# Nanobody mutations at the interface with an ATP synthase delta/epsilon domain

The target was the ATP synthase F1 complex delta/epsilon subunit N-terminal domain-containing protein from the Parcubacteria group.

Target sequence: MLCKILSPKGIEFEGEAKSFNVKTRVGEITILDHHHPLMTILERGSGIIETASGEHREIPIQSGFLEVSPANKLTVLVQ

Starting nanobody, numbered sequentially along the chain: QVQLVESGGGVVQPGRSLRLSCAASGFVSSIYIMGWYRQAPGKQRELVARIYSRTGYINYADSVKGRFTISRDNSKNTMYLQMNSLKPEDTAVYYCAAEVPTDGGIAKVYWGQGTQVTVSS

All structures and outcomes described here were predicted by a model, and none has been tested experimentally.

## The CDR3 edge and the CDR2 tip

The first mutant combined S30N in CDR1 with A107L in CDR3. Binder S30 had no stable contact with the target, while A107 formed a main-chain hydrogen bond with target T30. The calculation favored the pair, and this mutant became the parent. N30 remained free, whereas L107 exchanged the hydrogen bond for packing against target T30 and L32. Binder Y57 also reached target I48, and binder E99 lost both its bond to target T30 and its proximity to the acidic target E28. Added nonpolar contact or reduced repulsion may have helped, but neither mutation was tested alone.

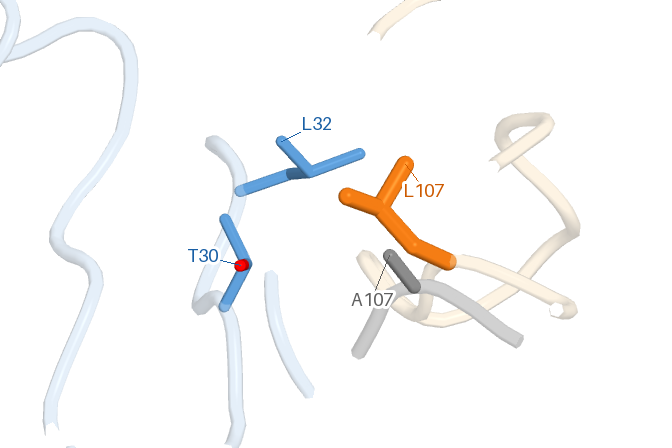
A107L beside target T30 and L32, with the old side chain in gray, the new one in orange and target residues in blue. Here and below, any dashes link polar atoms that lie close in one sampled model; only those that persist from model to model count as bonds in the text.

R54N and E99N were introduced together. Binder R54 formed a salt bridge with target E50 but also lay against the like-charged target K18, and binder E99 only grazed target T30. Predicted binding was essentially unchanged, so the parent was kept. Neither asparagine held a contact, and losing an attraction along with a repulsion may have evened out.

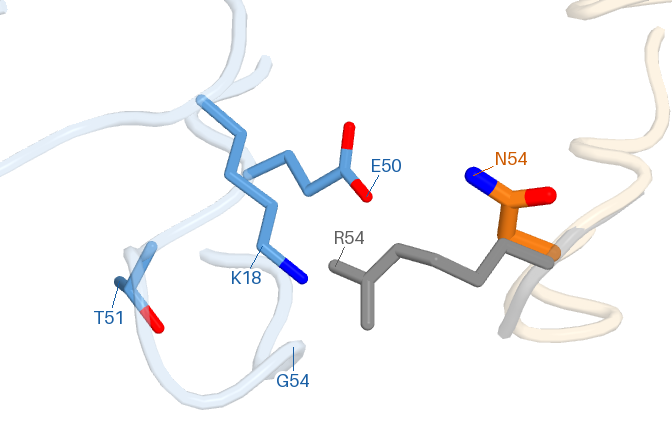
R54N with target K18, E50, T51 and G54.

Next came T55S with G105I. Binder T55 rested against target G54 and H56 and hydrogen-bonded to the latter, while the G105 backbone bonded to that of target L32. By the model, this mutant was less likely to bind. S55 kept the hydrogen bond without the packing, and I105 leaned on target H36 instead of bonding to L32. The binder also lost the R54 salt bridge and the G104 backbone bond to target H36. These losses apparently outweighed new contacts from binder E99 and I106 to target T30 and I29, respectively.

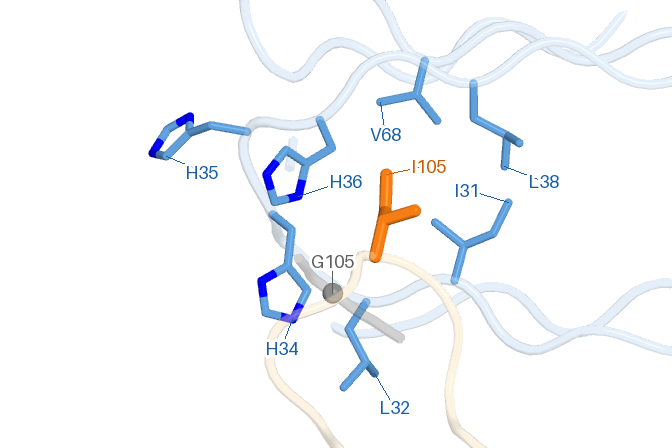
G105I among target I31, L32, H34, H35 and H36.

## The CDR2 face

Y52G and Y57H replaced binder tyrosines that both lay against target H56, with Y57 also covering target I48. The calculation strongly disfavored the mutant and could not place it reliably on the target. Loss of aromatic surface around target H56 is a plausible cause, although the share of each mutation is unknown.

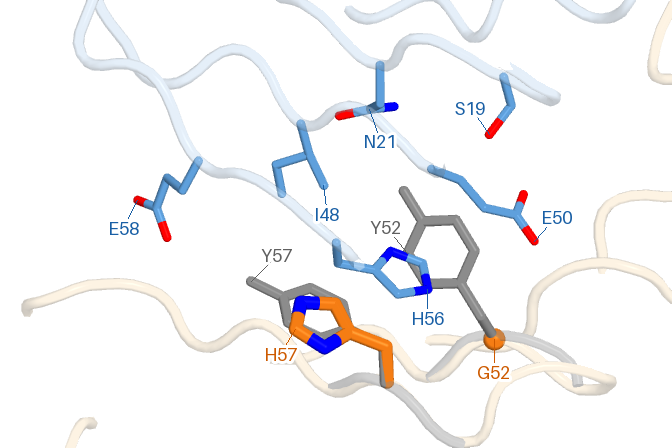
Y52G and Y57H laid onto the parent's pose, with target I48, E50, H56 and E58.

R50Y was paired with N59S. Binder R50 hydrogen-bonded to target N21 and formed a salt bridge with target E28, and binder N59 touched target I48. The modelled likelihood of binding fell sharply, and no dependable binding geometry emerged. Tyrosine cannot supply arginine's charge, and serine has less reach than asparagine, so either change could have contributed.

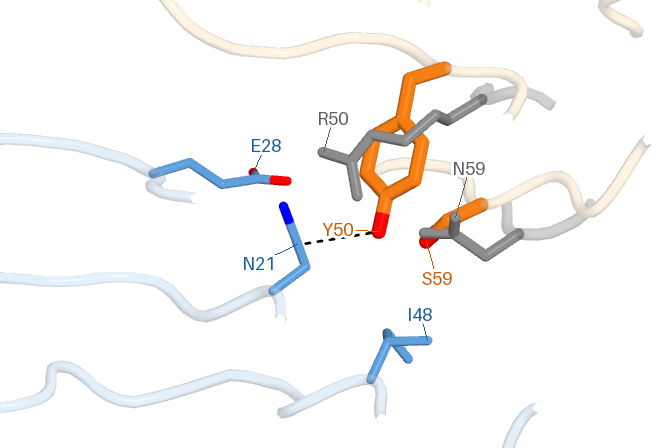
R50Y and N59S with target N21, E28 and I48.

## The base of CDR3

E99Q altered a binder glutamate that made only glancing contact with target T30. The model rated the mutant more likely to bind, and it became the parent. Q99 hydrogen-bonded to target E28 and T30. Binder Y37 settled against target E28 and binder Y52 against target I48, while binder T55 left target G54. Glutamine probably suits this site because it keeps glutamate's length, drops the negative charge and can donate a hydrogen bond to the target carboxylate. The asparagine tried earlier may have been too short to do so.

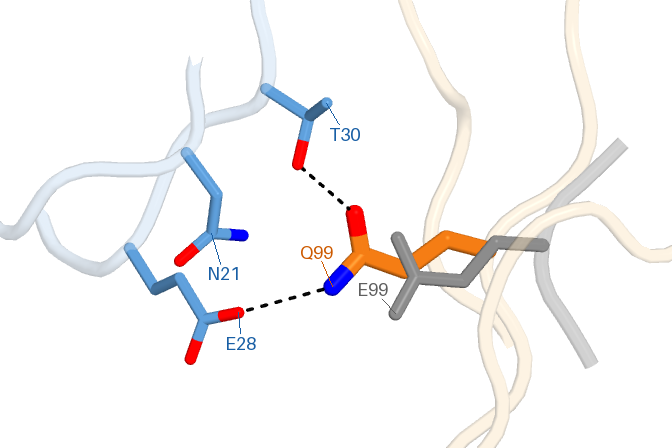
E99Q with target N21, E28 and T30.

S53I was combined with the reversion L107A. Binder S53 made no lasting contact, whereas L107 lay across target T30 and L32. This combination was favored by the calculation and carried forward. I53 stayed off the target, and A107 recovered its backbone bond to target T30. That bond may have been useful alongside Q99, but an indirect effect of I53 is also possible.

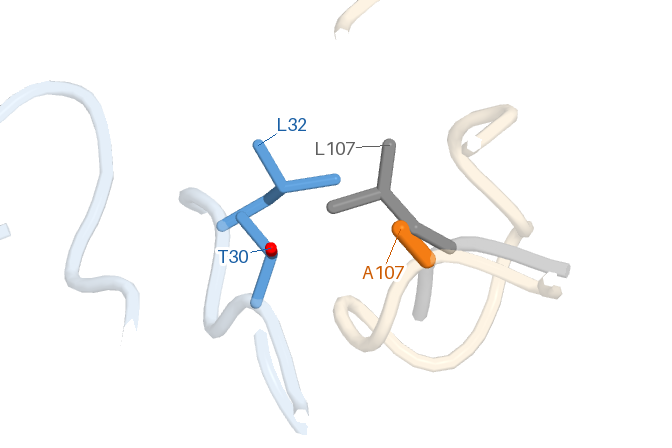
L107A with target T30 and L32.

## CDR2 and the CDR3 tip near the target histidines

Y57L replaced a binder ring that rested on target H56. The mutant was far less likely to bind, by the model. L57 still touched the histidine, but binder T55 lost its hydrogen bond to it. This suggests that a broad, flat tyrosine supports the arrangement around target H56 in a way that branched leucine does not.

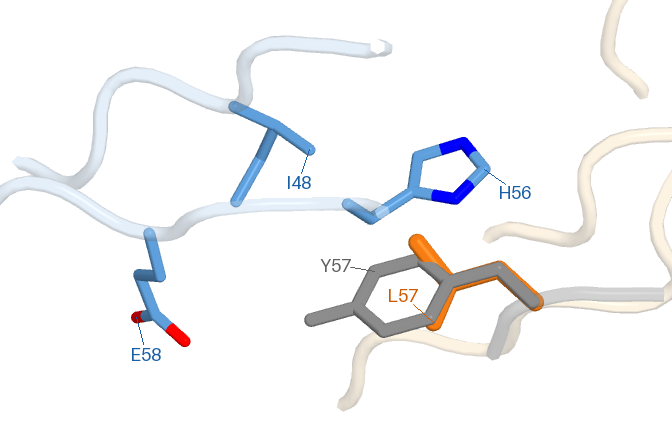
Y57L with target I48, H56 and E58.

G104Y added a side chain where the binder backbone bonded to that of target H36. The calculation showed no clear preference, and the parent stayed. Y104 preserved the bond and added packing against the histidine, so there appeared to be room for a ring but little benefit from it.

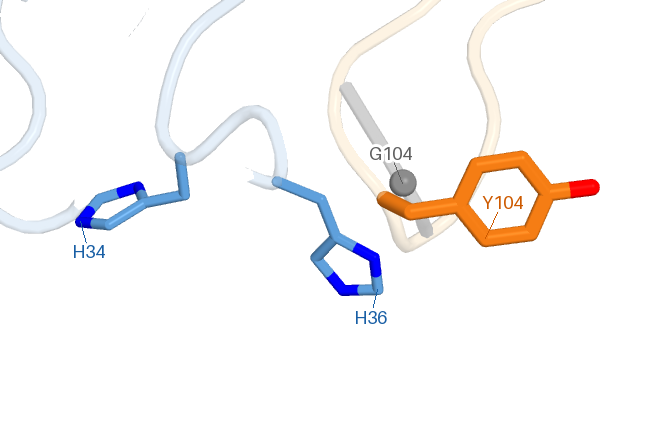
G104Y with target H34 and H36.

V28L and R54S changed binder residues that had no persistent target contact in this parent. The mutant was about as likely to bind in the model and was not adopted. L28 remained off the target and S54 only brushed target E50, consistent with a largely undisturbed interface.

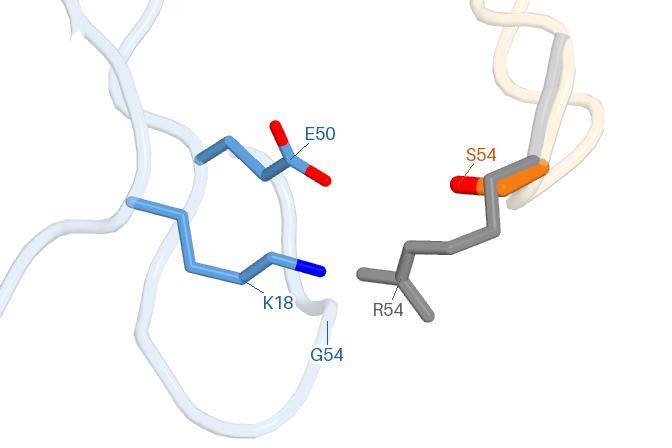
R54S, from the mutant also carrying V28L, with target K18, E50 and G54.

Y52H put a smaller ring in place of a binder tyrosine that spanned target I48 and H56. It was disfavored by the calculation. H52 retained contact with target H56 but not I48, suggesting that the larger ring was needed to cover both.

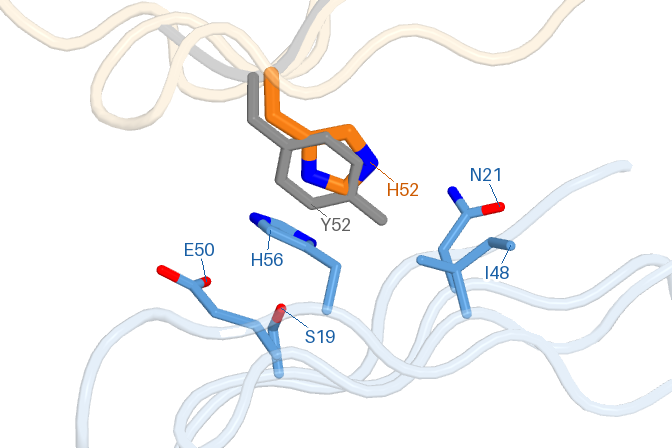
Y52H with target S19, N21, I48, E50 and H56.

R54S was then tested alone, again replacing an arginine without a stable partner. Predicted binding hardly moved, and the parent was retained. The serine made the same marginal contact with target E50, supporting the view that binder position 54 contributed little at this stage.

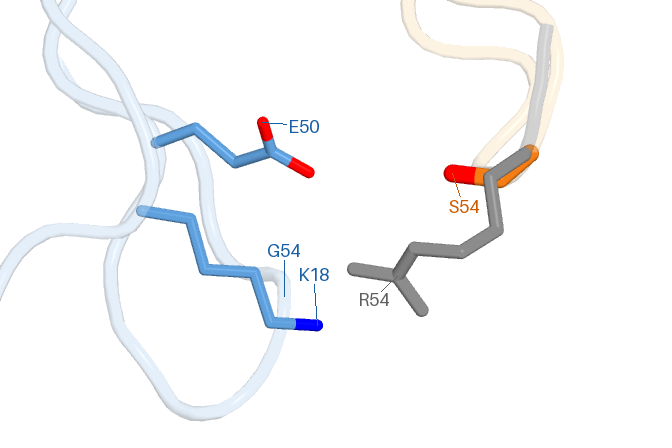
R54S with target K18, E50 and G54.

Y52L and G104M changed the binder tyrosine over target I48 and H56 and the glycine bonded to the target H36 backbone. The model judged binding much less likely. L52 touched target E50 instead of its former partners, and binder R54 came against target K18. M104 kept the backbone bond and also rested on target H36. Given the results for Y52H and G104Y, loss of the tyrosine is the likelier cause, though this pair did not isolate it.

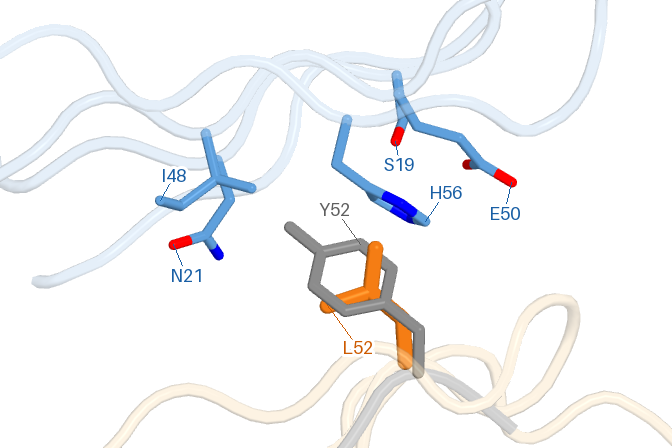
Y52L with target S19, N21, I48, E50 and H56.

## CDR1 and the CDR3 loop

Y32G was tested with G104Y. Binder Y32 contacted target S19 and L32 and hydrogen-bonded to target E50, while G104 held its backbone bond to target H36. The computed outcome was about even, leaving the parent in place. G32 made no lasting contact, Y104 merely skimmed target H34 and H35, and binder P101 left target L32. A new hydrogen bond from binder Y57 to target E58 and packing of binder A107 against target T30 may have compensated, but the contacts do not fully explain this tolerance.

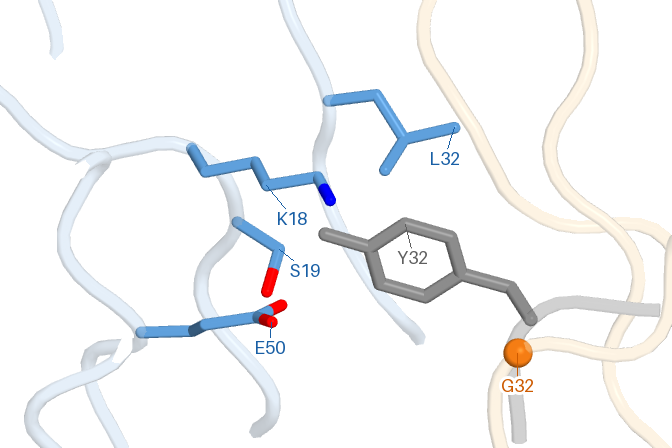
Y32G with target K18, S19, L32 and E50.

V28L was next paired with T102V, both at binder positions without a regular target partner. The calculation favored this mutant, which became the parent. Neither new side chain engaged the target, and binder A107 lost its backbone bond to target T30, so the contacts do not account for the gain.

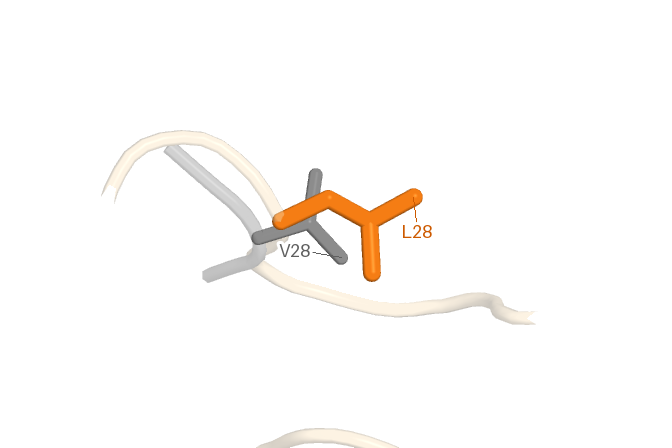
V28L, with no target residue near enough to be drawn.

## CDR2 and CDR3 across the target strands

Y57N and A107W replaced a binder tyrosine lying on target H56 and an alanine in faint contact with target T30 and L32. The mutant was heavily disfavored by the calculation, and its position on the target was uncertain. Loss of the tyrosine fits the earlier results at binder position 57, although the bulky tryptophan may also have interfered.

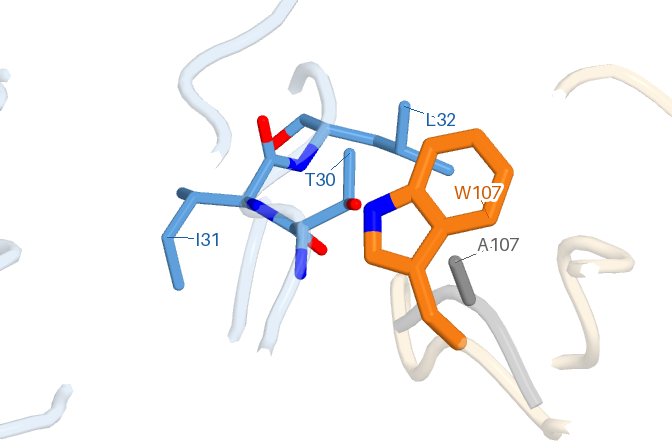
A107W laid onto the parent's pose, with target T30, I31 and L32.

R50S and G104T changed the binder arginine that engaged target N21 and E28 and the glycine bonded to the target H36 backbone. Binding became less likely, by the model, and the parent was kept. S50 had no stable partner, and T104 only grazed target H34 and H35. The returning backbone bond between binder A107 and target T30 apparently did not offset these losses.

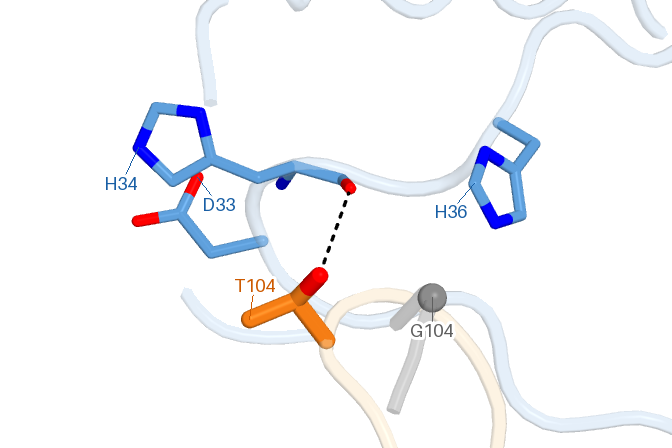
G104T with target D33, H34 and H36.

## The whole interface

The best design carried V28L, S30N, S53I, E99Q and T102V, with position 107 restored to alanine. By the model, it was far more likely to bind than the starting nanobody, and its interface was predicted with confidence.

Final sequence: QVQLVESGGGVVQPGRSLRLSCAASGFLSNIYIMGWYRQAPGKQRELVARIYIRTGYINYADSVKGRFTISRDNSKNTMYLQMNSLKPEDTAVYYCAAQVPVDGGIAKVYWGQGTQVTVSS

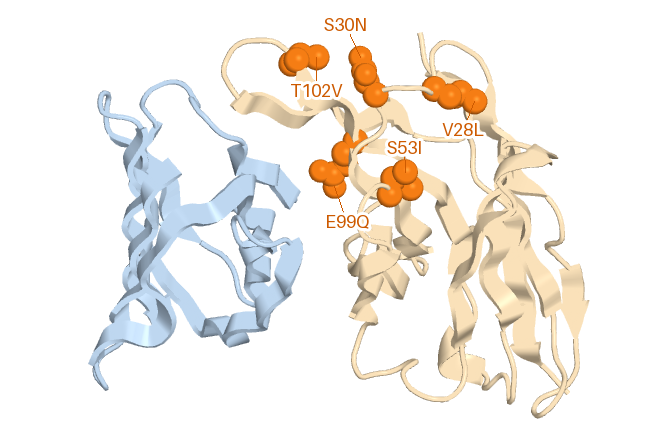
The final complex, with the target in pale blue, the binder in pale orange and side chains that differ from the start as orange spheres.

The predictions favor a binder that covers target I48 and H56 with tyrosines at positions 52 and 57, flanked by binder T55 and N59. Around target E28, they favor a positive charge and hydrogen-bond donors: binder R50, Y37 and a neutral glutamine at 99 long enough to reach both target E28 and T30. Binder G104 and G105 meet target H36 and L32 through the backbone, and no mutant with a side chain at either position improved on its parent. Binder Y32 and P101 also cover target L32, although one mutant lost those contacts at no clear cost, and position 54 appeared tolerant.

The changes to avoid, by these predictions, are smaller or aliphatic replacements for binder Y52 and Y57 and a negative charge at position 99. Removing R50 or adding bulk at position 105 also looks unfavorable, though that evidence comes only from paired mutations.